Substitutions in an antibody Fv against a Bacillus DUF1659 domain-containing protein

The target, a DUF1659 domain-containing protein from Bacillus, whose residues carry no prefix: MATAIMSSSRLMINYEIGMDGEGNPLYKLKSYPNVKEAATADQLYQVAQALASLTNYSLSSVKRNDVSDLI

The starting Fv, with heavy (H:) and light (L:) chains each numbered sequentially: VH: DVQLVESGGGLVQPGGSRKLSCAASGFTFSVYKMHWVRQAPEMGLEWVAYILGGGNNKYYGDTVKGRFTISRDNPKNTLFLQMTSLRSEDTAMYYCARTRITLGGPGGAMDYWGQGTSVTVSS VL: NIMLTQSPSSLAVSAGERVTMSCKSTQSLFRKSDGKNQLAWYQQKPGQSPKLLIYWASTRDSGVPDRFTGSGSGTDFTLTINSVQPEDLAVYYCHQHKKLHTFGGGTKLEIK

Folding the sequences together gives this model.
């Protein structure tokens, strides 16, 4: 029976930064490594809002990207 | 609770000007993309404009471009629509709306709307 | 510029019946970067502001009853109400946000 051990965790913040000449929104993705396994969605969302508030962009989405080793 | 409250509507003559306000509460206003959407009497919805969180990126629908200016005052949690060169076809209920933020991917749907403020352009 | 056409423009049904309404776009609403169709559905009851029902074409917003189902992709989208209730009397709008923002003309649902 295999078990999963988290090997990395990243906070991914997607900002809307503008629009191209054809009306498509433009995005910028920022990635922050070394997220603790115990970090909660609420904690990560609060961090994302704090970081977004320091920019001229809009917060478009927030996600957590986790990778696990199977052993 | 998220709340959006529009104000500043009323009767205006053609060619006139009016500034609408939207007071926001219950969320971190400065990180949200905000919209104005209007609805003429007995008609459907028409997107008017949106503004990104920082207030520097503004985009307009073709029918209002050059006549309307969207703006925001983030310290006061207030969204604005400055209307000029008003025409009878600008008669509508004006709603402010916020863009949904998602935890899994880009959002674009408008998850909260105010009650609207009415603008009537008539002589 | 993306146009949305809703059909029918109006319909009347009895409570408990199944209702299907269509929204067609002039261009695909699929955004490759997020793998989602940029299409939302709103309900507007008489005298009220619009309320979000469905986003990403098929995902119900929180608190929306299971009888509301969004489906479709690309250019063809459908809102289905499986067993219409009296309180579902409203105009239903589709909305694209792939390029700027466009609303469909609406489908008015009446209950006999």
């Amino acid at each position: 029976m295999a078990t999963a051990i988290m090997s990395s965790s990243r906070l991914m913040i997607n900002y809307e930064i503008g629009m191209d000449g054809e009306g498509n929104p433009l995005y910028k993705l920022k990635s922050y490594p070394n997220v603790k396994e115990a970090a909660t969605a609420d904690q990560l969302y609060q961090v994302a809002q704090a970081l977004a508030s320091l920019t001229n962009y809009s917060l478009s989405s927030v996600k957590r990207n986790d990778v696990s080793d199977l052993i | 609770d998220v709340q959006l409250v529009e104000s500043g509507g009323g009767l205006v003559q053609p060619g006139g000007s009016r500034k609408l306000s939207c007071a926001a509460s219950g969320f971190t206003f400065s990180v949200y993309k905000m919209h104005w959407v209007r609805q003429a009497p007995e008609m459907g919805l028409e997107w008017v404009a949106y503004i990104l969180g920082g207030g520097n990126n503004k985009y307009y629908g073709d029918t209002v471009k050059g006549r309307f200016t969207i703006s925001r005052d983030n310290p006061k949690n207030t969204l604005f629509l400055q209307m000029t060169s008003l025409r009878s076809e600008d008669t509508a209920m004006y709603y402010c709306a916020r863009t949904r933020i998602t935890l899994g991917g880009p959002g674009g749907a408008m998850d909260y709307w105010g009650q609207g403020t009415s603008v009537t352009v008539s002589s | 510029n993306i146009m949305l056409t809703q059909s029918p423009s109006s319909l009347a049904v009895s409570a408990g019946e199944r209702v299907t309404m269509s929204c067609k776009s002039t261009q695909s609403l699929f955004r490759k970067s997020d793998g989602k169709n940029q299409l939302a559905w709103y309900q507007q009851k008489p005298g009220q502001s619009p309320k979000l029902l469905i986003y990403w074409a098929s995902t119900r917003d929180s608190g929306v009853p299971d009888r509301f189902t969004g489906s479709g992709s690309g250019t063809d989208f459908t809102l289905t109400i499986n067993s219409v209730q009296p309180e579902d009397l409203a105009v239903y709008y589709c909305h694209q946000h792939k390029k700027l923002h466009t609303f469909g003309g609406g489908t008015k649902l009446e209950i006999k």

All structures and outcomes here are predictions from a structural model and have not been measured.

1. Are H:Val31 to Tyr and H:Tyr50 to Val likely to strengthen binding? Result: No, they are predicted to weaken it greatly. In the starting design, H:Val31 of CDR-H1 nestles against helix residues Ala52 and Ser53 and strand residue Leu59, while H:Tyr50 of CDR-H2 rests on Met19. The mutant cannot be placed reliably, so its contacts are unknown. Tyrosine may crowd the first site, or valine fall short at the second.

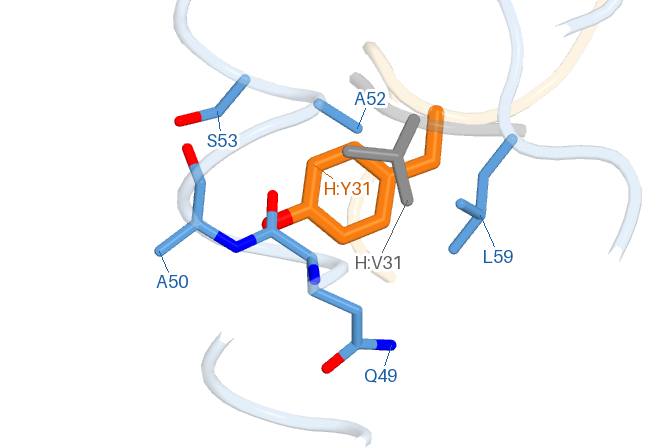
H:Val31 to Tyr near Ala52, Ser53 and Leu59, with the old side chain gray, the new one orange and target residues blue. Each close-up shows one of several predicted models, with close polar atoms joined by dashes; the description keeps to bonds found in a majority of the models.

2. In the model, do H:Tyr50 to Lys and H:Ile101 to Ser tighten or loosen the complex? Result: They loosen it. H:Tyr50 and CDR-H3's H:Ile101 lie against the hydrophobic Met19 and Leu59, respectively. No dependable structure emerges, but charged or small polar replacements plausibly suit these partners less well.

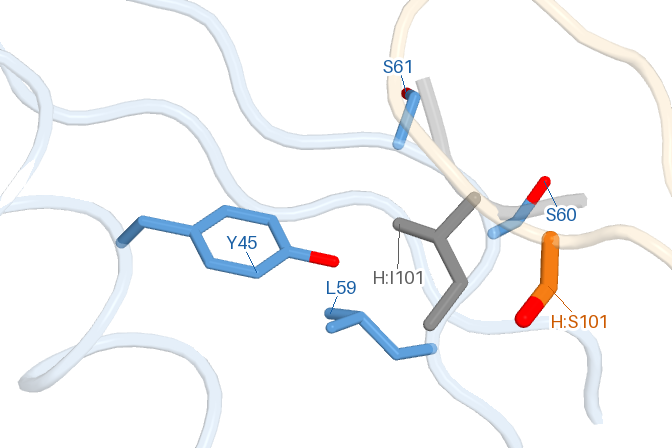
H:Ile101 to Ser near Tyr45, Leu59, Ser60 and Ser61.

3. Would H:Leu52 to Phe and H:Thr102 to Leu compromise the binder's hold? Result: Yes, the predicted hold is weaker. H:Leu52 of CDR-H2 fits against Glu16 and Ile17, while H:Thr102 of CDR-H3 only grazes the Ser60 to Val62 strand. Both replacements add bulk, but with the mutant's position uncertain, crowding is only a guess.

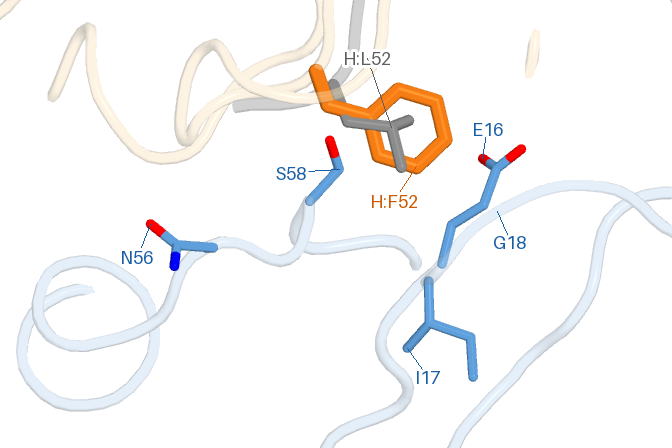
H:Leu52 to Phe near Glu16, Ile17 and Gly18.

4. Do H:Leu52 to Arg and H:Tyr59 to His make the antibody bind better? Result: No, predicted binding is far worse. H:Tyr59 of CDR-H2 both covers Met19 and hydrogen-bonds to its backbone, which the shorter histidine may not manage. Arginine might seem a natural partner for Glu16, but the model finds no convincing arrangement to support that.

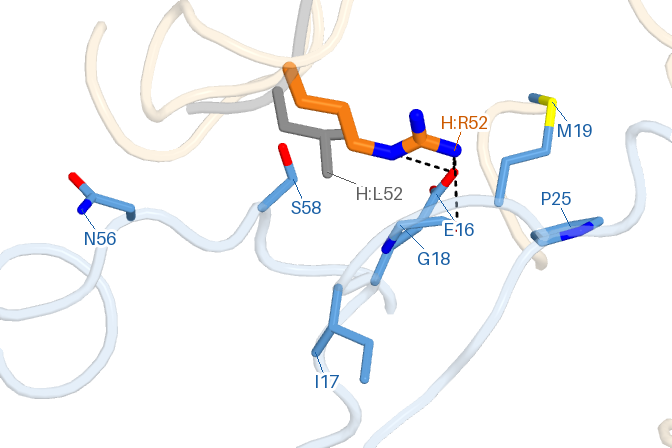
H:Leu52 to Arg near Glu16, Ile17 and Met19.

5. Do H:Leu52 to Asn and H:Gly53 to Tyr help, hurt or make no difference? Result: They hurt the predicted binding badly. The backbone of H:Gly53 hydrogen-bonds to Ser58, a close approach that may leave no room for a ring, and asparagine gives up leucine's hydrophobic surface. The mutant's placement is too doubtful to test either idea.

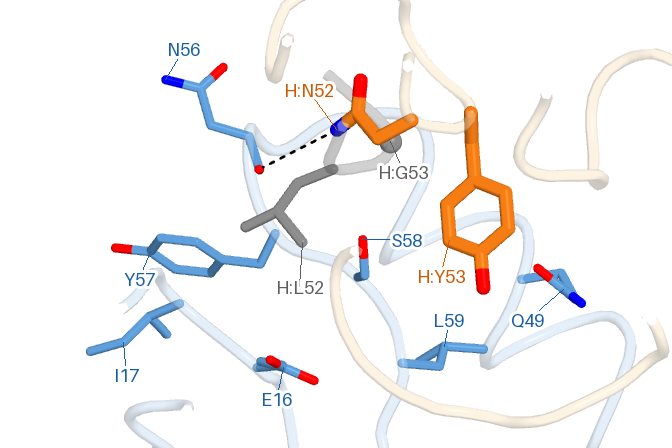
H:Leu52 to Asn and H:Gly53 to Tyr near Glu16, Ile17, Tyr57 and Ser58.

6. What do H:Leu52 to Met and L:Leu100 to Tyr do to binding strength? Result: The computed strength decreases. L:Leu100 of CDR-L3 leans on Met19 and shares a backbone hydrogen bond with Gly23. Again no trustworthy complex emerges. Aromatic, charged, polar and flexible replacements for H:Leu52 have all fared poorly, suggesting that leucine's shape matters, although each came with another substitution.

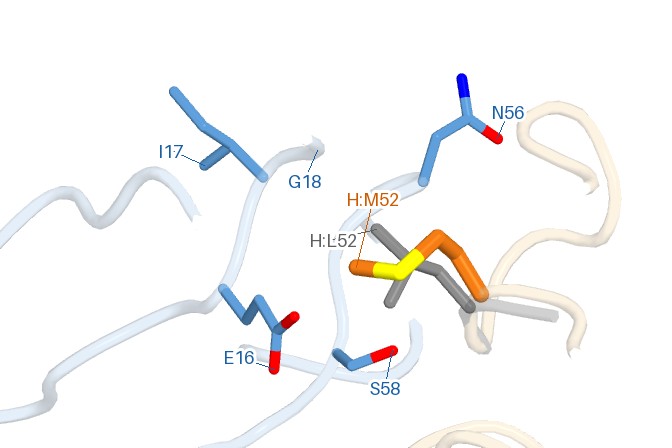
H:Leu52 to Met near Glu16, Ile17 and Gly18.

7. Are H:Asn56 to Asp and H:Gly105 to Ser likely to strengthen binding? Result: Yes, likely, and this mutant becomes the best design so far. Position H:56 only brushes the target's Asn56 before and after, and H:Ser105 merely skims Ser61. The new contact is next door, where the H:Gly104 backbone hydrogen-bonds to Ser61. Serine, being less flexible than glycine, may steady CDR-H3.

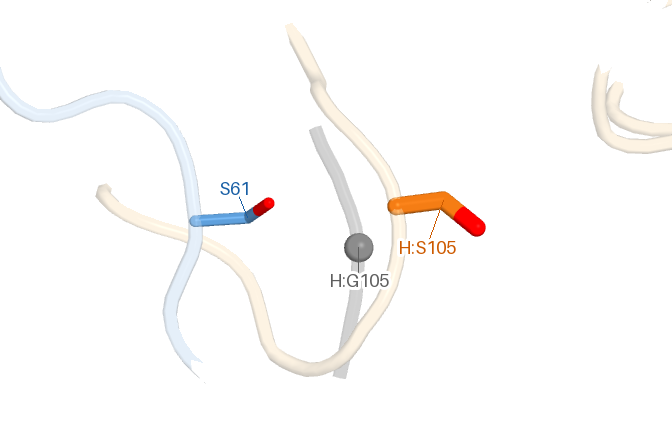
H:Gly105 to Ser beside Ser61.

8. In the model, do H:Gly53 to Asn and L:Lys99 to Ser tighten or loosen the complex? Result: They loosen it. H:Asn53 packs against Tyr57 and Ser58 and bonds to their backbone. In CDR-L3, L:Ser99 trades lysine's packing on Gly23 and Asn24 for bonds to the Glu22 and Gly23 backbone, and H:Tyr50 gains a bond to Glu16. However, H:Thr28 loses its hydrogen bond to Gln49, and H:Gly104 its bond to Ser61. The local gains may come at the price of shifting the binder.

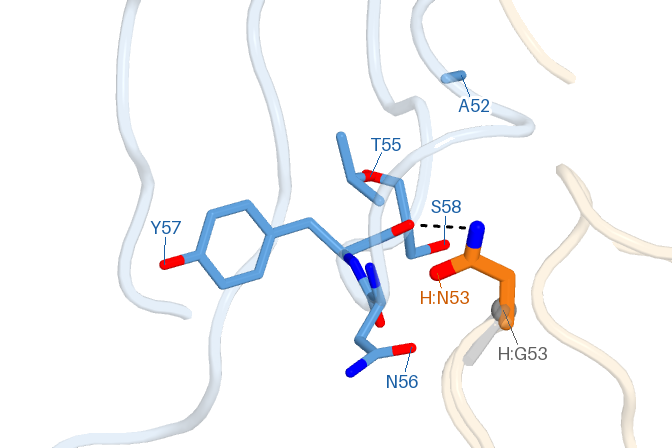
H:Gly53 to Asn near Asn56, Tyr57 and Ser58.

9. Would H:Tyr32 to Thr and H:Leu103 to Met compromise the hold? Result: Unlikely; the predicted hold stays about the same, and neither is kept. H:Tyr32 of CDR-H1 lightly touches Tyr45 and Ser58, threonine only Ser58, and either residue at H:103 just reaches Val62. Both positions seem peripheral. New packing of H:Leu52 on Ser58 and H:Ile101 on Tyr45 brings no net benefit.

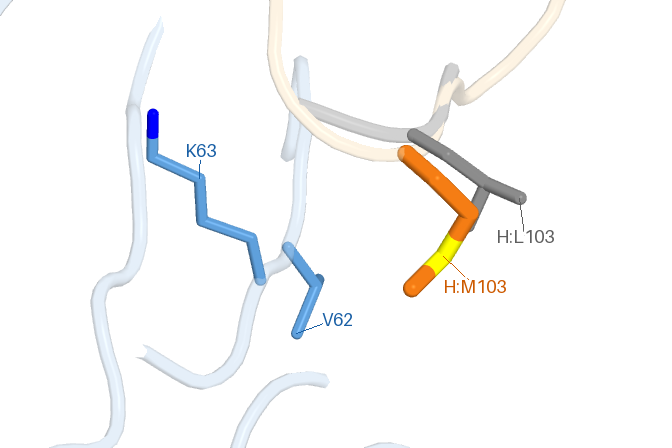
H:Leu103 to Met near Val62 and Lys63.

10. Do H:Arg100 to Leu and H:Ser105 to Gly make the antibody bind better? Result: No, it is predicted to bind worse. Both CDR-H3 positions have only glancing contact with Ser60 or Ser61, before and after, yet H:Gly104 loses its backbone bonds to Ser61 and Val62. This fits the idea that H:Ser105 supports the loop, though removing the arginine could also matter.

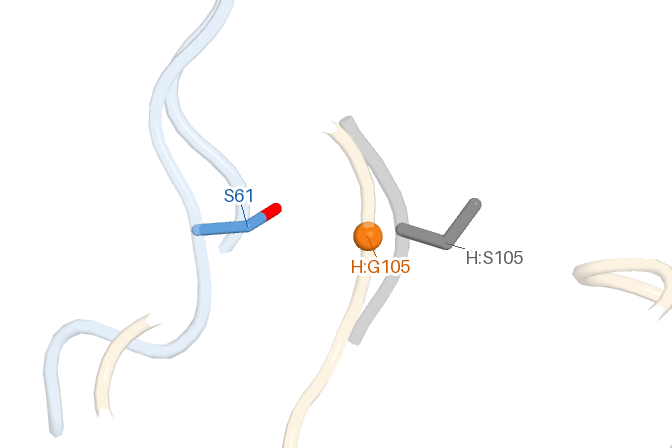
H:Ser105 to Gly beside Ser61.

11. Do H:Val31 to Ile and H:Pro106 to Gly help, hurt or make no difference? Result: They hurt, according to the model. Isoleucine keeps valine's contacts and also reaches Gln49. Glycine exchanges proline's packing on Tyr27 for a backbone bond to Ser60, while H:Thr102 and H:Gly104 lose their backbone pairing with Val62. A floppier CDR-H3 is a plausible cause.

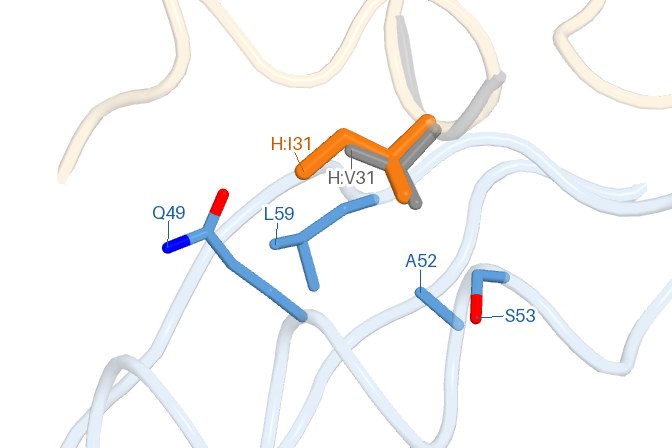
H:Val31 to Ile near Gln49, Ala52, Ser53 and Leu59.

12. What do H:Ser30 to Asn and L:Asp34 to Val do to binding strength? Result: The predicted strength increases, and both join the best design so far. In CDR-H1, the longer asparagine settles against Ser53, which serine scarcely reached. Position L:34 of CDR-L1 has no lasting target contact either way, so any effect is presumably indirect. Elsewhere, H:Thr102 gains a hydrogen bond to the Ser60 backbone, L:Arg31 bonds to Asn24, and L:Leu100 packs against Gly23.

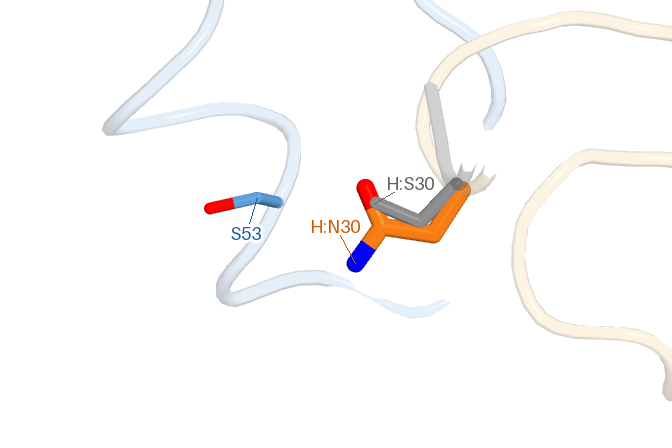
H:Ser30 to Asn beside Ser53.

13. Are H:Val31 to Pro and H:Gly104 to Ser likely to strengthen binding? Result: No, they probably weaken it. Proline keeps the Leu59 contacts and touches Gln49, but leaves Ala52 and Ser53. H:Ser104 lacks glycine's backbone bonds to Ser61 and Val62. The H:Thr28 bond to Gln49, the recently gained H:Thr102 bond and the L:Leu100 packing on Gly23 also disappear, suggesting a widespread loosening.

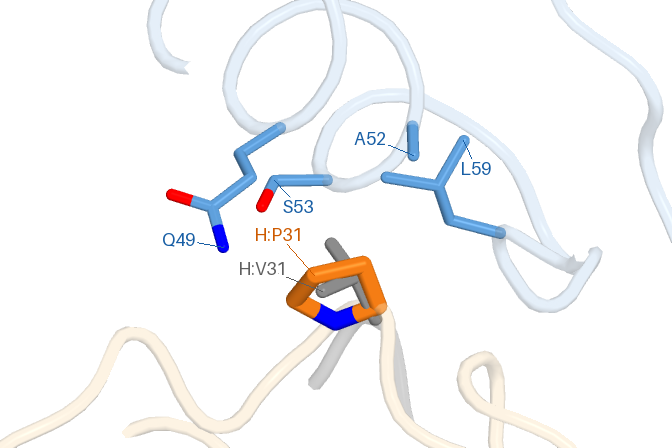
H:Val31 to Pro near Gln49, Ala52, Ser53 and Leu59.

14. In the model, do H:Pro106 to Leu and L:Leu100 to Ile tighten or loosen the complex? Result: They loosen it greatly. H:Leu106 packs on Asn14 and Tyr27 as proline does, but L:Ile100 keeps only Met19, losing both packing and backbone bonding with Gly23. Although H:Asn30 gains a bond to Ser53, bonds from H:Thr102 to Ser60, H:Gly104 to Ser61 and L:Arg31 to Asn24 are lost. Proline's rigidity may matter, as may isoleucine's branching close to the backbone.

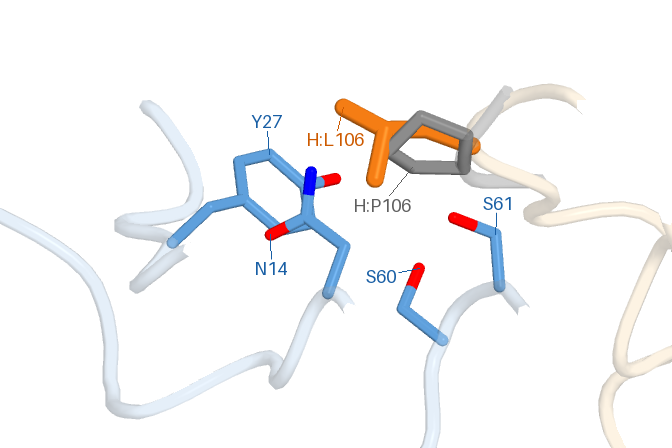
H:Pro106 to Leu near Asn14, Tyr27, Ser60 and Ser61.

15. Would H:Gly54 to Ala and L:Arg31 to Ser compromise the hold? Result: Yes, the predicted hold is far weaker. In CDR-H2, alanine touches the target's Asn56 but loses glycine's backbone bond to it, perhaps because the methyl group gets in the way. In CDR-L1, serine appears too short to replace arginine's bond to Asn24 and packing on Pro25. L:Leu100 also stops packing against Gly23.

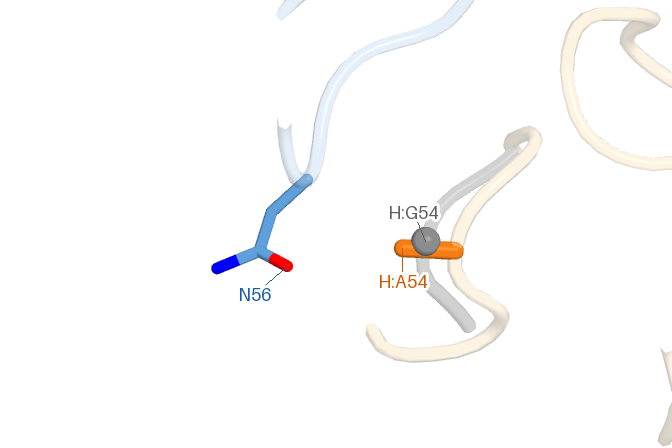
H:Gly54 to Ala beside the target's Asn56.

16. Do H:Tyr32 to His and H:Leu103 to Met make the antibody bind better? Result: Yes, predicted binding goes up, and both enter the best design so far. Histidine only grazes Ser58 and methionine Val62, so their own contacts do not explain the gain, though H:Asp56 now hydrogen-bonds to the target's Asn56. The same methionine appeared in neutral mutant 9, which hints at a role for histidine, but the background also differs.

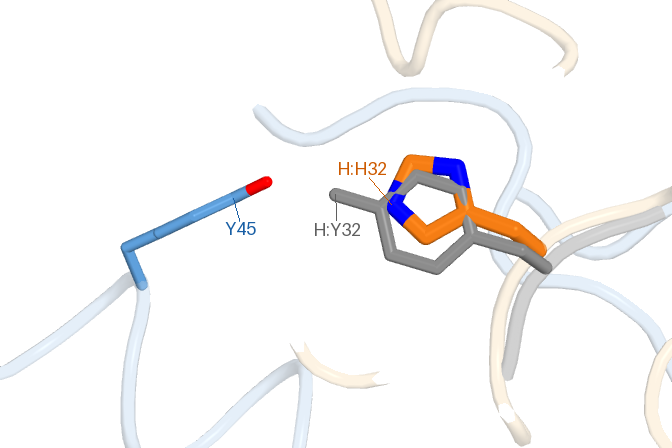
H:Tyr32 to His near Tyr45.

17. Do H:Thr102 to Ser and H:Gly104 to Glu help, hurt or make no difference? Result: They are about neutral in the model, and are not kept. H:Ser102 retains the backbone pairing with Ser60 and Val62 and packs on Ser61, but lacks threonine's extra bond to Ser60. H:Glu104 loses glycine's bonds and hardly touches Lys63, despite their opposite charges. A new backbone bond from H:Gly107 to Ser60 may compensate, so glycine at H:104 seems dispensable in some settings.

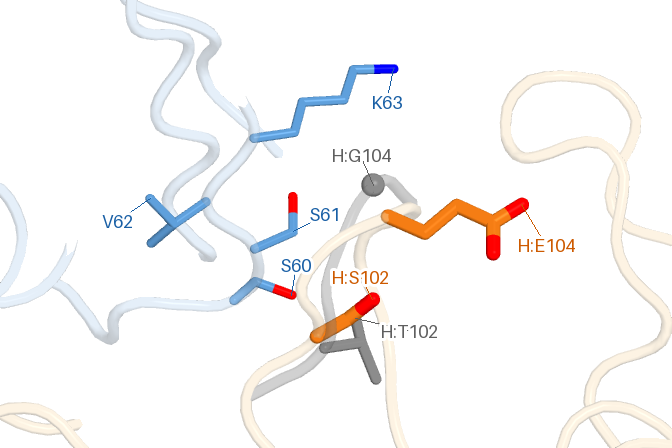
H:Thr102 to Ser and H:Gly104 to Glu near Ser60, Ser61, Val62 and Lys63.

The best design overall is mutant 16, carrying H:Asn30, H:His32, H:Asp56, H:Met103, H:Ser105 and L:Val34. It is predicted to bind far better than the start, with moderate confidence in the modelled interface.

Its sequence: VH: DVQLVESGGGLVQPGGSRKLSCAASGFTFNVHKMHWVRQAPEMGLEWVAYILGGGDNKYYGDTVKGRFTISRDNPKNTLFLQMTSLRSEDTAMYYCARTRITMGSPGGAMDYWGQGTSVTVSS VL: NIMLTQSPSSLAVSAGERVTMSCKSTQSLFRKSVGKNQLAWYQQKPGQSPKLLIYWASTRDSGVPDRFTGSGSGTDFTLTINSVQPEDLAVYYCHQHKKLHTFGGGTKLEIK

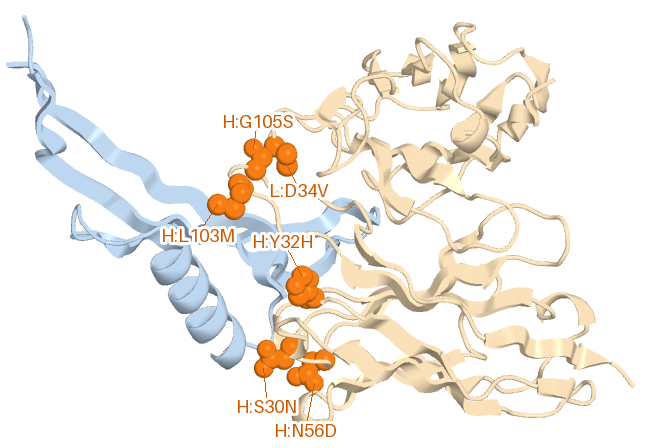
The final complex, with the target pale blue, the binder pale orange and side chains that differ from the start as orange spheres.

What does this target want from a binder? Because substitutions came in pairs, single-position preferences are inferences. Along the Ser60 to Val62 strand, the predictions favor backbone hydrogen bonds from H:Thr102 and H:Gly104, in a loop apparently steadied by H:Ser105 and by H:Pro106 on Tyr27. They favor compact hydrophobic side chains at H:Val31 and H:Ile101 against Leu59, with polar H:Thr28 and H:Asn30 meeting the helix at Gln49 and Ser53. Near Asn56 and Ser58, they favor glycines at H:53 and H:54, supported by H:Asp56.

Around Glu16 to Pro25, the predictions favor a salt bridge from H:Lys33 and packing from H:Leu52 at Glu16, H:Tyr59 and L:Leu100 on Met19, and the long side chains of L:Arg31 and L:Lys99 at Asn24. They disfavor added bulk at close contacts, shortening those long side chains and making CDR-H3 more flexible. The modelled gains all come from changing residues that had little or no target contact, while leaving the established contacts in place.